Fitting an antibody to a Pseudomonas DUF1652 protein

A protein surface that mixes oily and charged side chains poses an awkward chemical problem. Covering hydrocarbon is usually favorable, but covering a charge or a hydroxyl strips away water that the binder must somehow replace. The site considered here, a largely helical face of a DUF1652 domain-containing protein from Pseudomonas, has valine, isoleucine and leucine alongside serines, arginines and acidic residues.

The target sequence is: MFSKTDIQRVLETAFLPSKCECVVALDETFSVKLLHPESGDIQLYVKGLSLSEVESSRSIARLVLSLREQRDLMGLMDLSMRRSA

The binder is an antibody Fv, with heavy and light variable domains that start as: VH: DVQLQESGPSLVKPSQTLSLTCSVTGDSITRHEWSWIRKFPGNRLEYMGYVDSKGDIYYNPSLKSRISITRDTSKNQYYLDLNSVTTEDTATYYCANDLNGYWGQGTLVTVSA VL: DIVLTQSPATLSVTPGNSVSLSCRASQSVGIFLHWYQQKSHESPRLLIKFAKFLASGIPSRFSGSGSGTDFTLSINSVETEDFGMYFCQQGLTPPSTFGGGTKLEIK

A model of the two together, with the target as the first chain:
């Protein structure tokens, strides 16, 4: 199985050009923070993910796709809020 | 030191069920993903399906009506059943552990009358 | 299904020279592209995972690059034990699929 460091490196590469900060906690959970590559604005921040989410190429792929979808949805919600202000 | 070994018949008649066993040593099949992959004559590889650490099963849709993957955690073995075989199912069958790069030796199964 | 197209189909090289093998995906697979070697009468051997990360025990003369749809496996200073088949595999979109392979042979 991947080391914790290998998992961090794979996830941080998977979201380029977005910057990804992946932090593994002692309780075997991890967080993913996605930042806009130019502005540095937080696009998505998810905590409490289980290391069981990253057991295989397929589970890592599912997680990456899910987080990209969540990031894109958050972007649409932010644009909607700006227009209603 | 993880090892995988396929076992089962080398000759199966058309319309029968192809049944293979993968015996795993050096790690528990309750960890990681455990796959079946086959290689046809002419070097074409096909990912057939896998069982994950939770015991959930995933099949290639092209095989879904014919394939069954099961496991026995007490024997540390997992299994492939492929129903209604034809000569086009002649291939070398491998069991494998995805991200850790462990593969069995492979077993050639010939489907012939 | 995602089609992986490997080129060239056959690559002849003199030991000591360097080579590059191409894998192109019919749609983006991100970094979820893995490389295998298979020598005659052997099982496939994982070389590179996630486009560029060397698998355990693989010599540093092997390297991988690319993302999205275009991927390259490079072998610096080919050795006689490197001849055989090379396959790429995508692991992003089910079902997982393999390329048709590149045969690396002695010139």

Residues are numbered sequentially along each chain, not by an antibody convention. Every verdict on binding, like every structure, comes from computation, and none is measured. A script picks the swaps, and each variant is built on and compared with the best design so far, called the baseline.

1. With light Phe50 changed to Tyr in CDR-L2, the predicted association is less favorable than for the starting design. The phenylalanine rests against target Phe2, Val10, Ser57 and Ile60. Tyrosine adds a hydrogen bond to Ser57 but loses Ile60, and nearby light Phe53 comes away from target Val10. In this mostly oily spot, the new bond apparently fails to pay for the disturbed packing, so Phe50 stays.

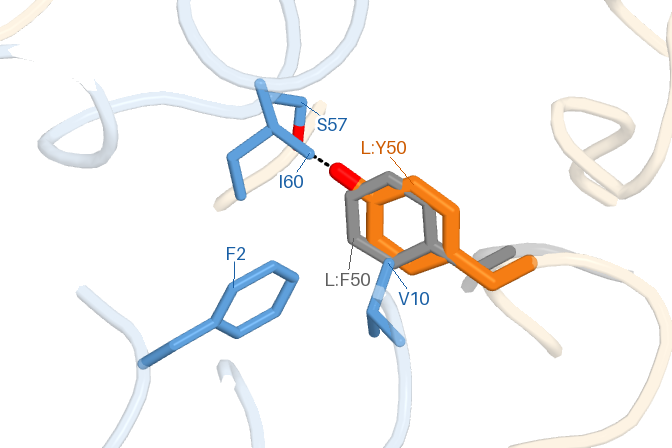
Light Phe50 to Tyr, with the old side chain in gray, the new one in orange, and target Phe2, Val10, Ser57 and Ile60 in blue. Throughout, dashed lines are the polar contacts of just the one model drawn; the text follows the consensus of the predictions, so the two can differ.

2. Next to the baseline, the light Pro94 to Asp variant is predicted to bind better. The proline, in CDR-L3, has no lasting contact with the target, whereas aspartate lies against target Arg58 and forms a salt bridge with it. Hydrogen bonds also appear from heavy Asn100 to the backbone of target Phe2, and between the backbones of light Gly91 and target Arg58. Together these seem to outweigh heavy Glu33 approaching the like-charged target Glu55, and light Leu92 leaving target Leu65. Asp94 is carried forward.

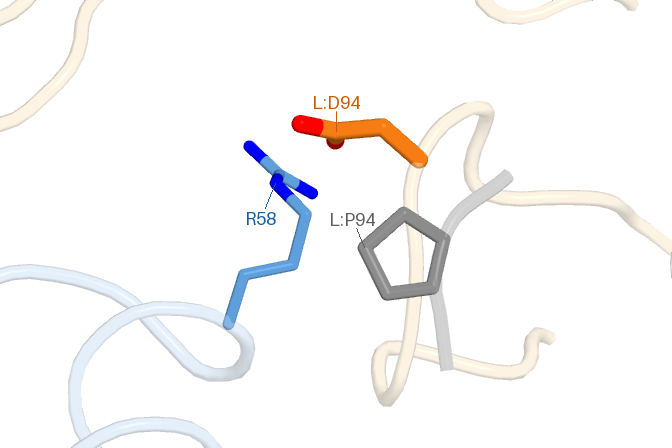
Light Pro94 to Asp, beside target Arg58.

3. With light Phe32 to Ile, light Phe53 to Leu and light Thr93 to Tyr in place, predicted binding is far weaker. In the baseline, Phe32 covers target Ile60, Ala61 and Val64, Phe53 covers target Arg9, Val10 and Thr13, and Thr93 only grazes target Arg58. The variant cannot be placed reliably on the target, so there are no new contacts to read. Removing two well-seated rings is a plausible cause, but no single swap can be blamed, and all are dropped.

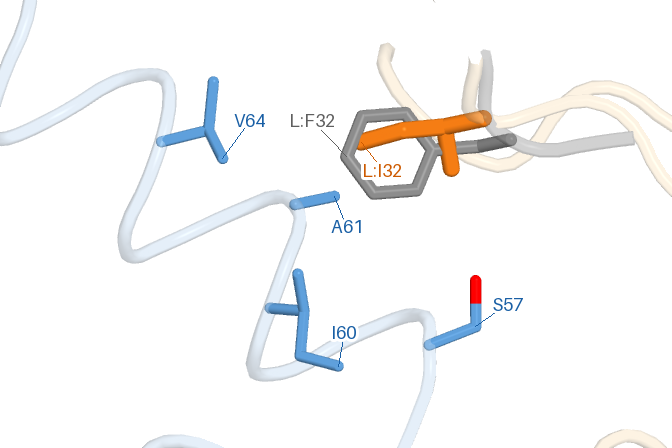
Light Phe32 to Ile, with target Ser57, Ile60, Ala61 and Val64.

4. Swapping light Leu92 to Phe improves the computed binding. In the baseline this CDR-L3 leucine merely brushes target Arg58 and Ala61. Phenylalanine settles onto Ala61 and reaches target Leu65, suggesting that its larger, flatter side chain covers this nonpolar stretch of helix more fully. Phe92 joins Asp94 in the baseline.

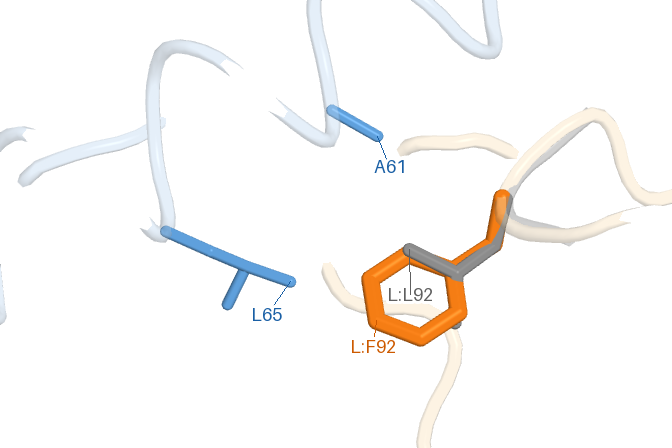
Light Leu92 to Phe, with target Ala61 and Leu65.

5. For the binder carrying light Asp94 back to Pro, the predicted association is on par with the baseline. The salt bridge to target Arg58 disappears, but proline now lies against that arginine, as it did not in the starting design. The value of the charge seems to depend on its surroundings, perhaps because Phe92 now helps seat the loop. The baseline keeps Asp94.

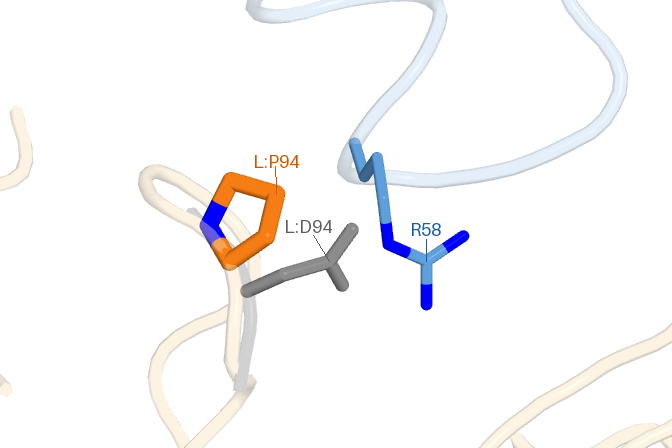
Light Asp94 to Pro, beside target Arg58.

6. The light Phe32 to Thr variant is expected to bind worse than the baseline. This CDR-L1 ring spans target Ile60, Ala61 and Val64, while the small threonine reaches only target Ser57. Heavy Asp98 gains hydrogen bonds to Ser57 and heavy Leu99 meets Ile60, but other contacts go, including the hydrogen bond from heavy Glu33 to target Ser56. The rearrangement apparently cannot replace a broad hydrophobic cover, and Phe32 stays.

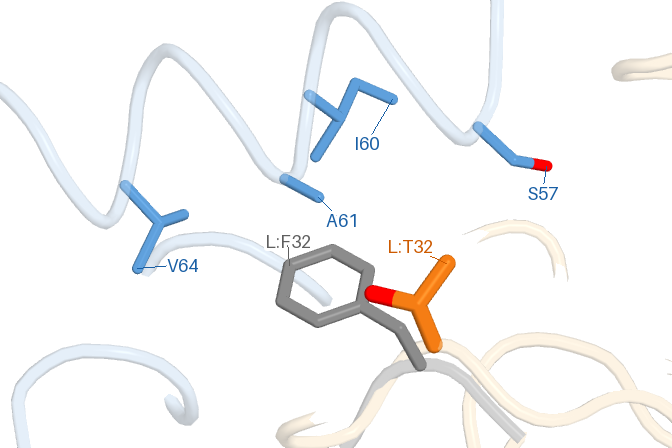
Light Phe32 to Thr, with target Ser57, Ile60, Ala61 and Val64.

7. With light Gly91 to Asn in place, modelled binding is about the same as for the baseline. This CDR-L3 position hydrogen bonds to target Ser57 and Arg58 through its backbone, which asparagine does too, and that may explain the tolerance. Asparagine also leans on Ser57, and light Asp94 gains a salt bridge to target Arg62, while light Phe32 loses target Val64. With no net benefit, Gly91 remains.

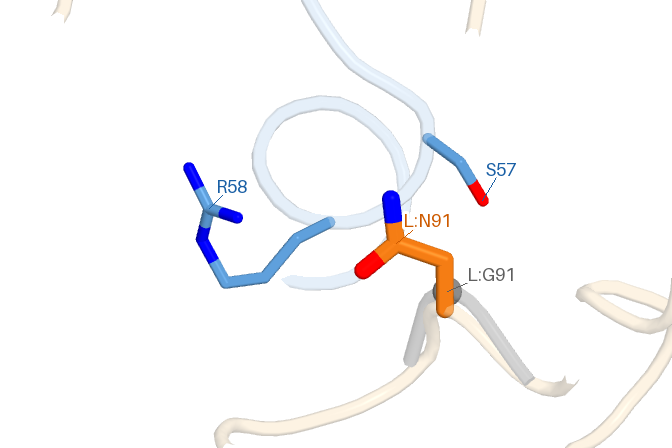
Light Gly91 to Asn, next to target Ser57 and Arg58.

8. Combining heavy Asn100 to Gln, light Phe53 to Val and light Phe92 to Gln sharply reduces predicted binding. Gln100, in CDR-H3, preserves the contact with target Met1 and the hydrogen bond to the backbone of target Phe2. The light chain gives up more: Val53 holds target Arg9 but not Val10 or Thr13, and Gln92 holds target Ala61 but not Leu65. Lost aromatic coverage is the likeliest explanation, although the swaps are not tested separately. None is kept.

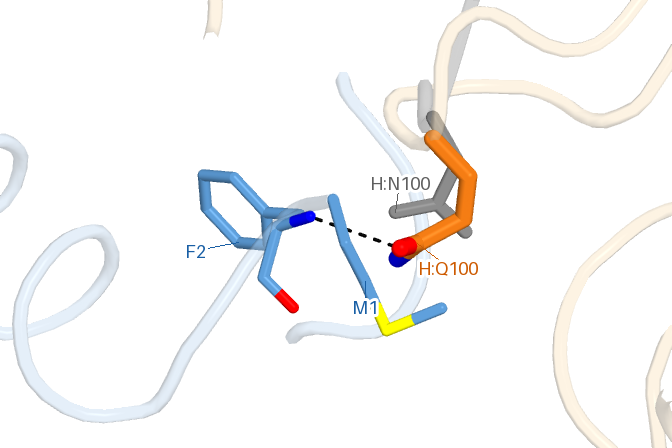
Heavy Asn100 to Gln, with target Met1 and Phe2.

9. For the binder carrying light Phe50 to Leu, the computed association is disfavored relative to the baseline. Of the ring's partners, target Phe2, Val10, Ser57 and Ile60, leucine retains only Val10. A new salt bridge between heavy Asp98 and target Arg58 does not make up the difference. Taken with the tyrosine result, this suggests that the position needs both the reach of a ring and a nonpolar tip. Phe50 is retained.

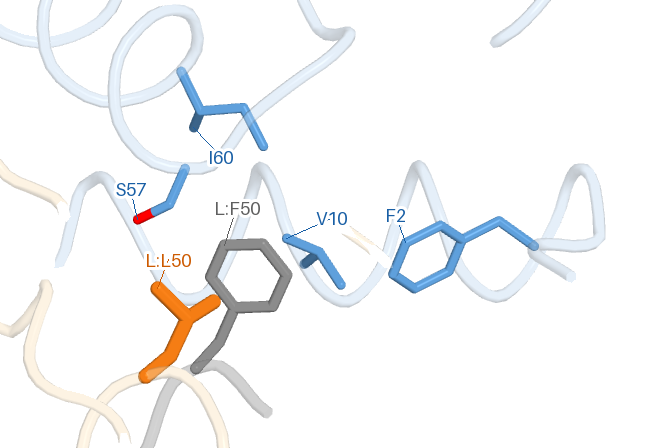
Light Phe50 to Leu, among target Phe2, Val10, Ser57 and Ile60.

10. Next to the baseline, a variant with heavy His32 to Arg, heavy Asn100 to Leu and light Phe32 to Glu is predicted to bind worse. The arginine, like the histidine before it, only skims the target. Leu100 touches target Met1 and Phe2 but lacks the hydrogen bond to the Phe2 backbone. Light Glu32 hydrogen bonds to target Ser57 and the backbone of Ala61 while abandoning Ile60 and Val64. Placing a charge beside that oily patch may be costly, though the lost backbone bond could matter too. The baseline stands.

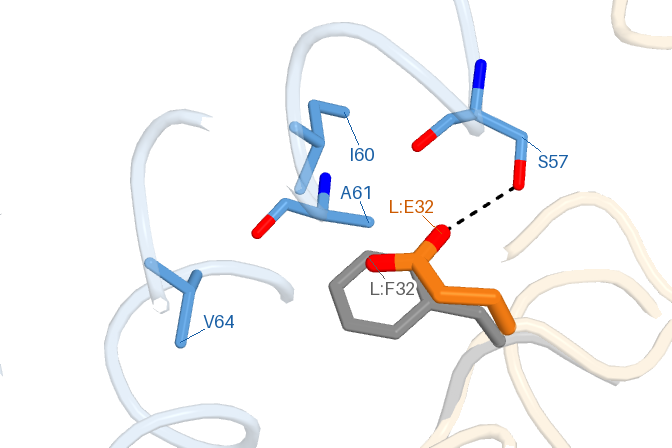
Light Phe32 to Glu, with target Ser57, Ile60, Ala61 and Val64.

11. With heavy Glu33 to Leu, light Lys52 to Gln and light Phe92 to Lys in place, expected binding is much weaker. Glu33 has a hydrogen bond to target Ser56 and a salt bridge to target Arg58, whereas leucine finds no stable partner. Gln52 loses a faint touch on target Thr13. Lys92 leaves target Ala61 and Leu65 and just grazes Arg58, which shares its charge. The whole binder also shifts, drawing heavy Leu99 and light Phe50 off target Phe2, so the damage is hard to assign. The set is discarded.

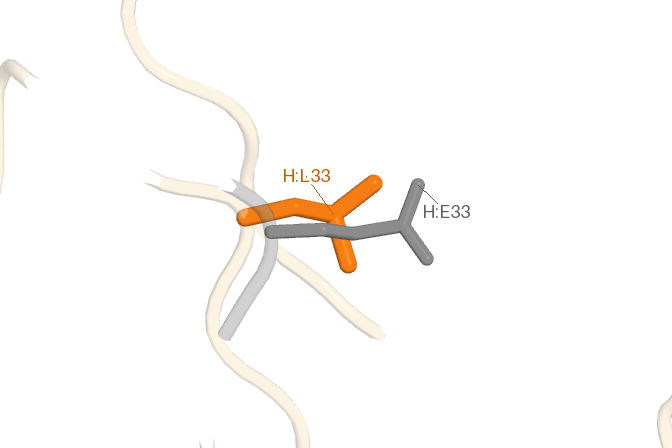
Heavy Glu33 to Leu, with the old binder laid onto the new pose and no target residue near enough to draw.

12. Swapping heavy Leu99 to Ala does essentially nothing to predicted binding. The CDR-H3 leucine contacts target Phe2, Glu55 and Ser56. Alanine keeps Phe2 and picks up target Met1, while heavy Asp98 forms a salt bridge with target Arg58. Either the leucine's bulk contributes little or the new contacts offset its removal. Leu99 stays.

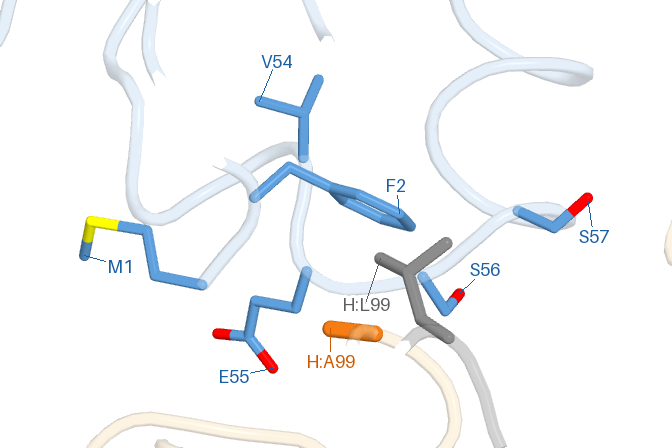
Heavy Leu99 to Ala, with target Met1, Phe2 and Val54 through Ser57.

13. For the binder carrying light Phe32 to Leu, the modelled association is strongly disfavored. Leucine still sits on target Ile60 and Ala61 but misses Val64, and heavy Asn100 loses its hydrogen bond to the backbone of target Phe2. These modest changes do not fully explain so large a drop, especially as variant 7 loses Val64 without harm. Hydrophobicity alone appears insufficient here, and the ring is kept.

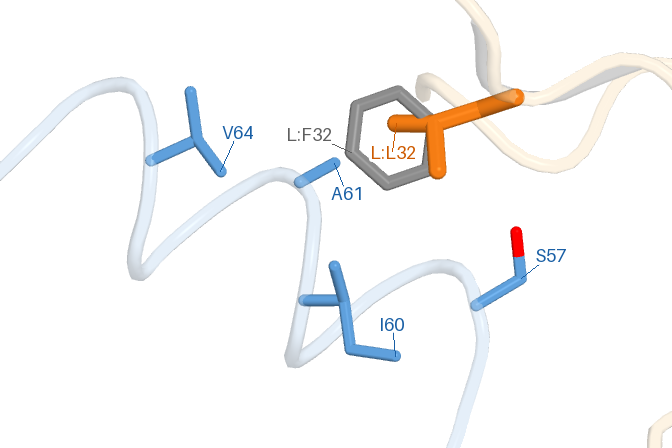
Light Phe32 to Leu, with target Ser57, Ile60, Ala61 and Val64.

14. A variant with heavy Thr30 to Ser, heavy Glu33 to Pro and light Gly30 to Glu is predicted to bind better than the baseline. Heavy position 30 has no steady partner before or after. Pro33, also in CDR-H1, gives up the glutamate's bonds to target Ser56 and Arg58 and rests against target Glu55, removing a negative charge from that acid's neighborhood. In CDR-L1, Glu30 forms a salt bridge with target Arg68 where glycine made no regular contact, while light Phe32 slips off target Val64. Better charge matching at either place could explain the gain, but neither is isolated. All three swaps enter the baseline.

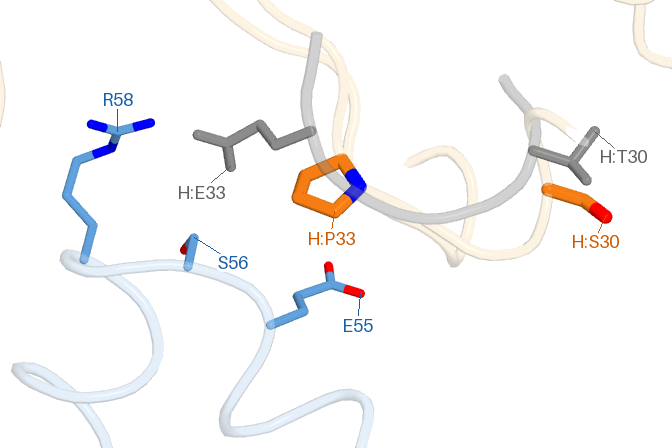
Heavy Glu33 to Pro and heavy Thr30 to Ser, with target Glu55, Ser56 and Arg58.

15. With light Lys52 to Arg in place, computed binding is about the same as for the baseline. Both side chains are long and positive, and from this CDR-L2 position both make only glancing contact with target Thr13. A conservative swap at the rim probably has little to act on, and Lys52 remains.

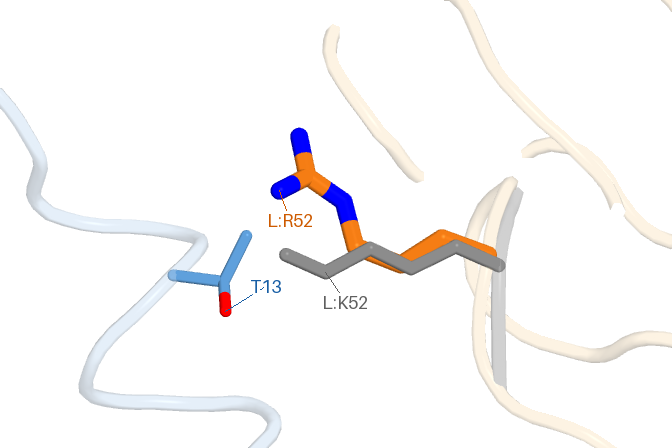
Light Lys52 to Arg, near target Thr13.

16. Swapping heavy Asp52 to Met leaves predicted binding essentially unchanged. The CDR-H2 aspartate sits close to the like-charged target Glu55, and methionine replaces that pairing with neutral packing. This looks helpful, so the contacts alone do not explain the flat result, though water may already soften the repulsion. Asp52 stays.

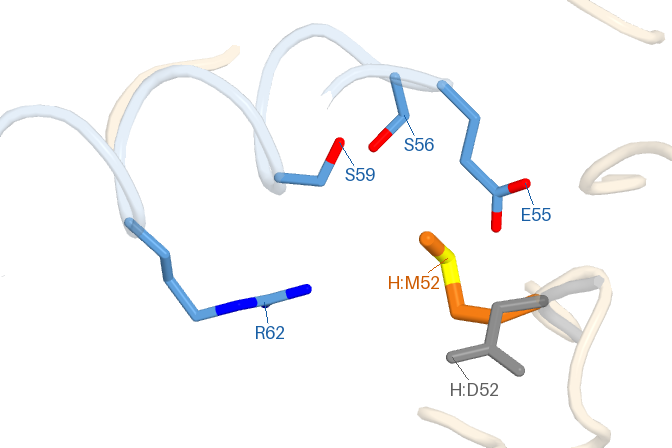
Heavy Asp52 to Met, with target Glu55, Ser56, Ser59 and Arg62.

17. For the binder carrying light Ile31 to Arg, the predicted association is less favorable than for the baseline. The CDR-L1 isoleucine nestles against target Thr13 and Ala14, whereas arginine scarcely reaches Thr13. Across the interface, heavy Tyr47 also loses its hydrogen bond and packing with target Arg58. A compact nonpolar side chain seems to suit Thr13 and Ala14 better than a long charged one, so Ile31 is kept.

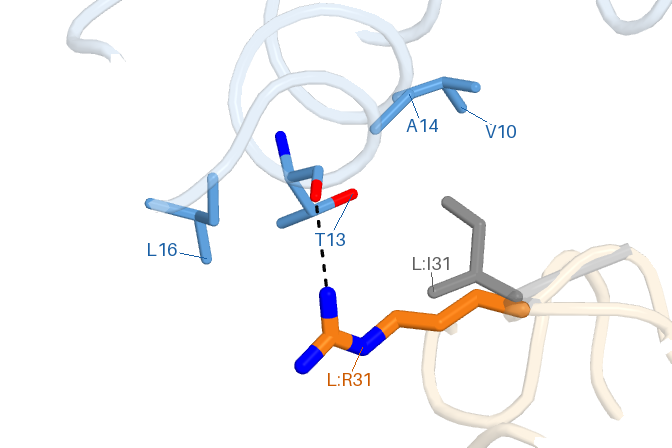
Light Ile31 to Arg, with target Val10, Thr13, Ala14 and Leu16.

The best design overall is variant 14, which carries heavy Thr30 to Ser and Glu33 to Pro, with light Gly30 to Glu, Leu92 to Phe and Pro94 to Asp. It is predicted to bind far better than the start, and its interface is modelled with confidence, although whether it really binds is unknown.

Its sequences are: VH: DVQLQESGPSLVKPSQTLSLTCSVTGDSISRHPWSWIRKFPGNRLEYMGYVDSKGDIYYNPSLKSRISITRDTSKNQYYLDLNSVTTEDTATYYCANDLNGYWGQGTLVTVSA VL: DIVLTQSPATLSVTPGNSVSLSCRASQSVEIFLHWYQQKSHESPRLLIKFAKFLASGIPSRFSGSGSGTDFTLSINSVETEDFGMYFCQQGFTDPSTFGGGTKLEIK

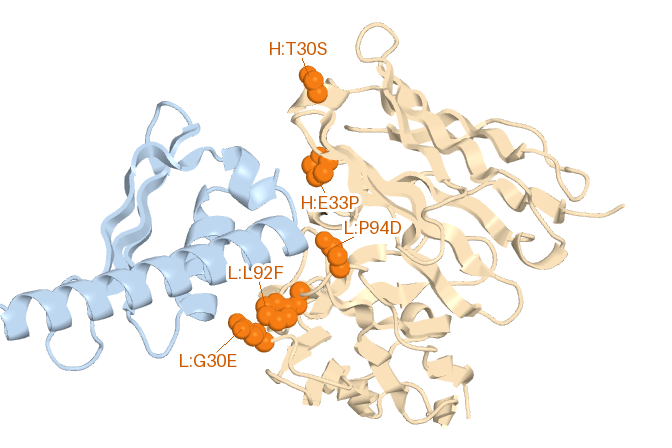
The whole final complex, with the target in pale blue, the binder in pale orange, and side chains that differ from the start as orange spheres.

Against this target, the predictions favor a nonpolar core supplied by the light chain. Phe32 covers target Ile60 and Ala61, Phe50 spans target Val10, Ser57 and Ile60, and Phe92 extends the cover to target Leu65. Light Ile31 suits target Thr13 and Ala14. Light Phe53, over target Arg9 and Val10, probably helps too, but it is only ever changed alongside other residues.

Around that core, the favored design offers polar partners. Light Glu30 pairs with target Arg68, and light Asp94 with target Arg58 and Arg62, although the first arrives with other swaps and the second can be reverted at little predicted cost once Phe92 is present. Heavy Tyr47 and Tyr50 flank target Arg58, light His34 and the Gly91 backbone hydrogen bond to target Ser57, heavy Asn100 holds the backbone of target Phe2, and the uncharged heavy Pro33 meets target Glu55.

Light positions 52 and 91 and heavy positions 52 and 99 each tolerate the single swap tried there. What the predictions discourage is trading the light chain's contacting phenylalanines for smaller or polar residues, adding a hydroxyl to light Phe50, or putting a long positive side chain at light position 31. At light positions 32 and 50, even leucine is predicted to be a poor substitute for the ring.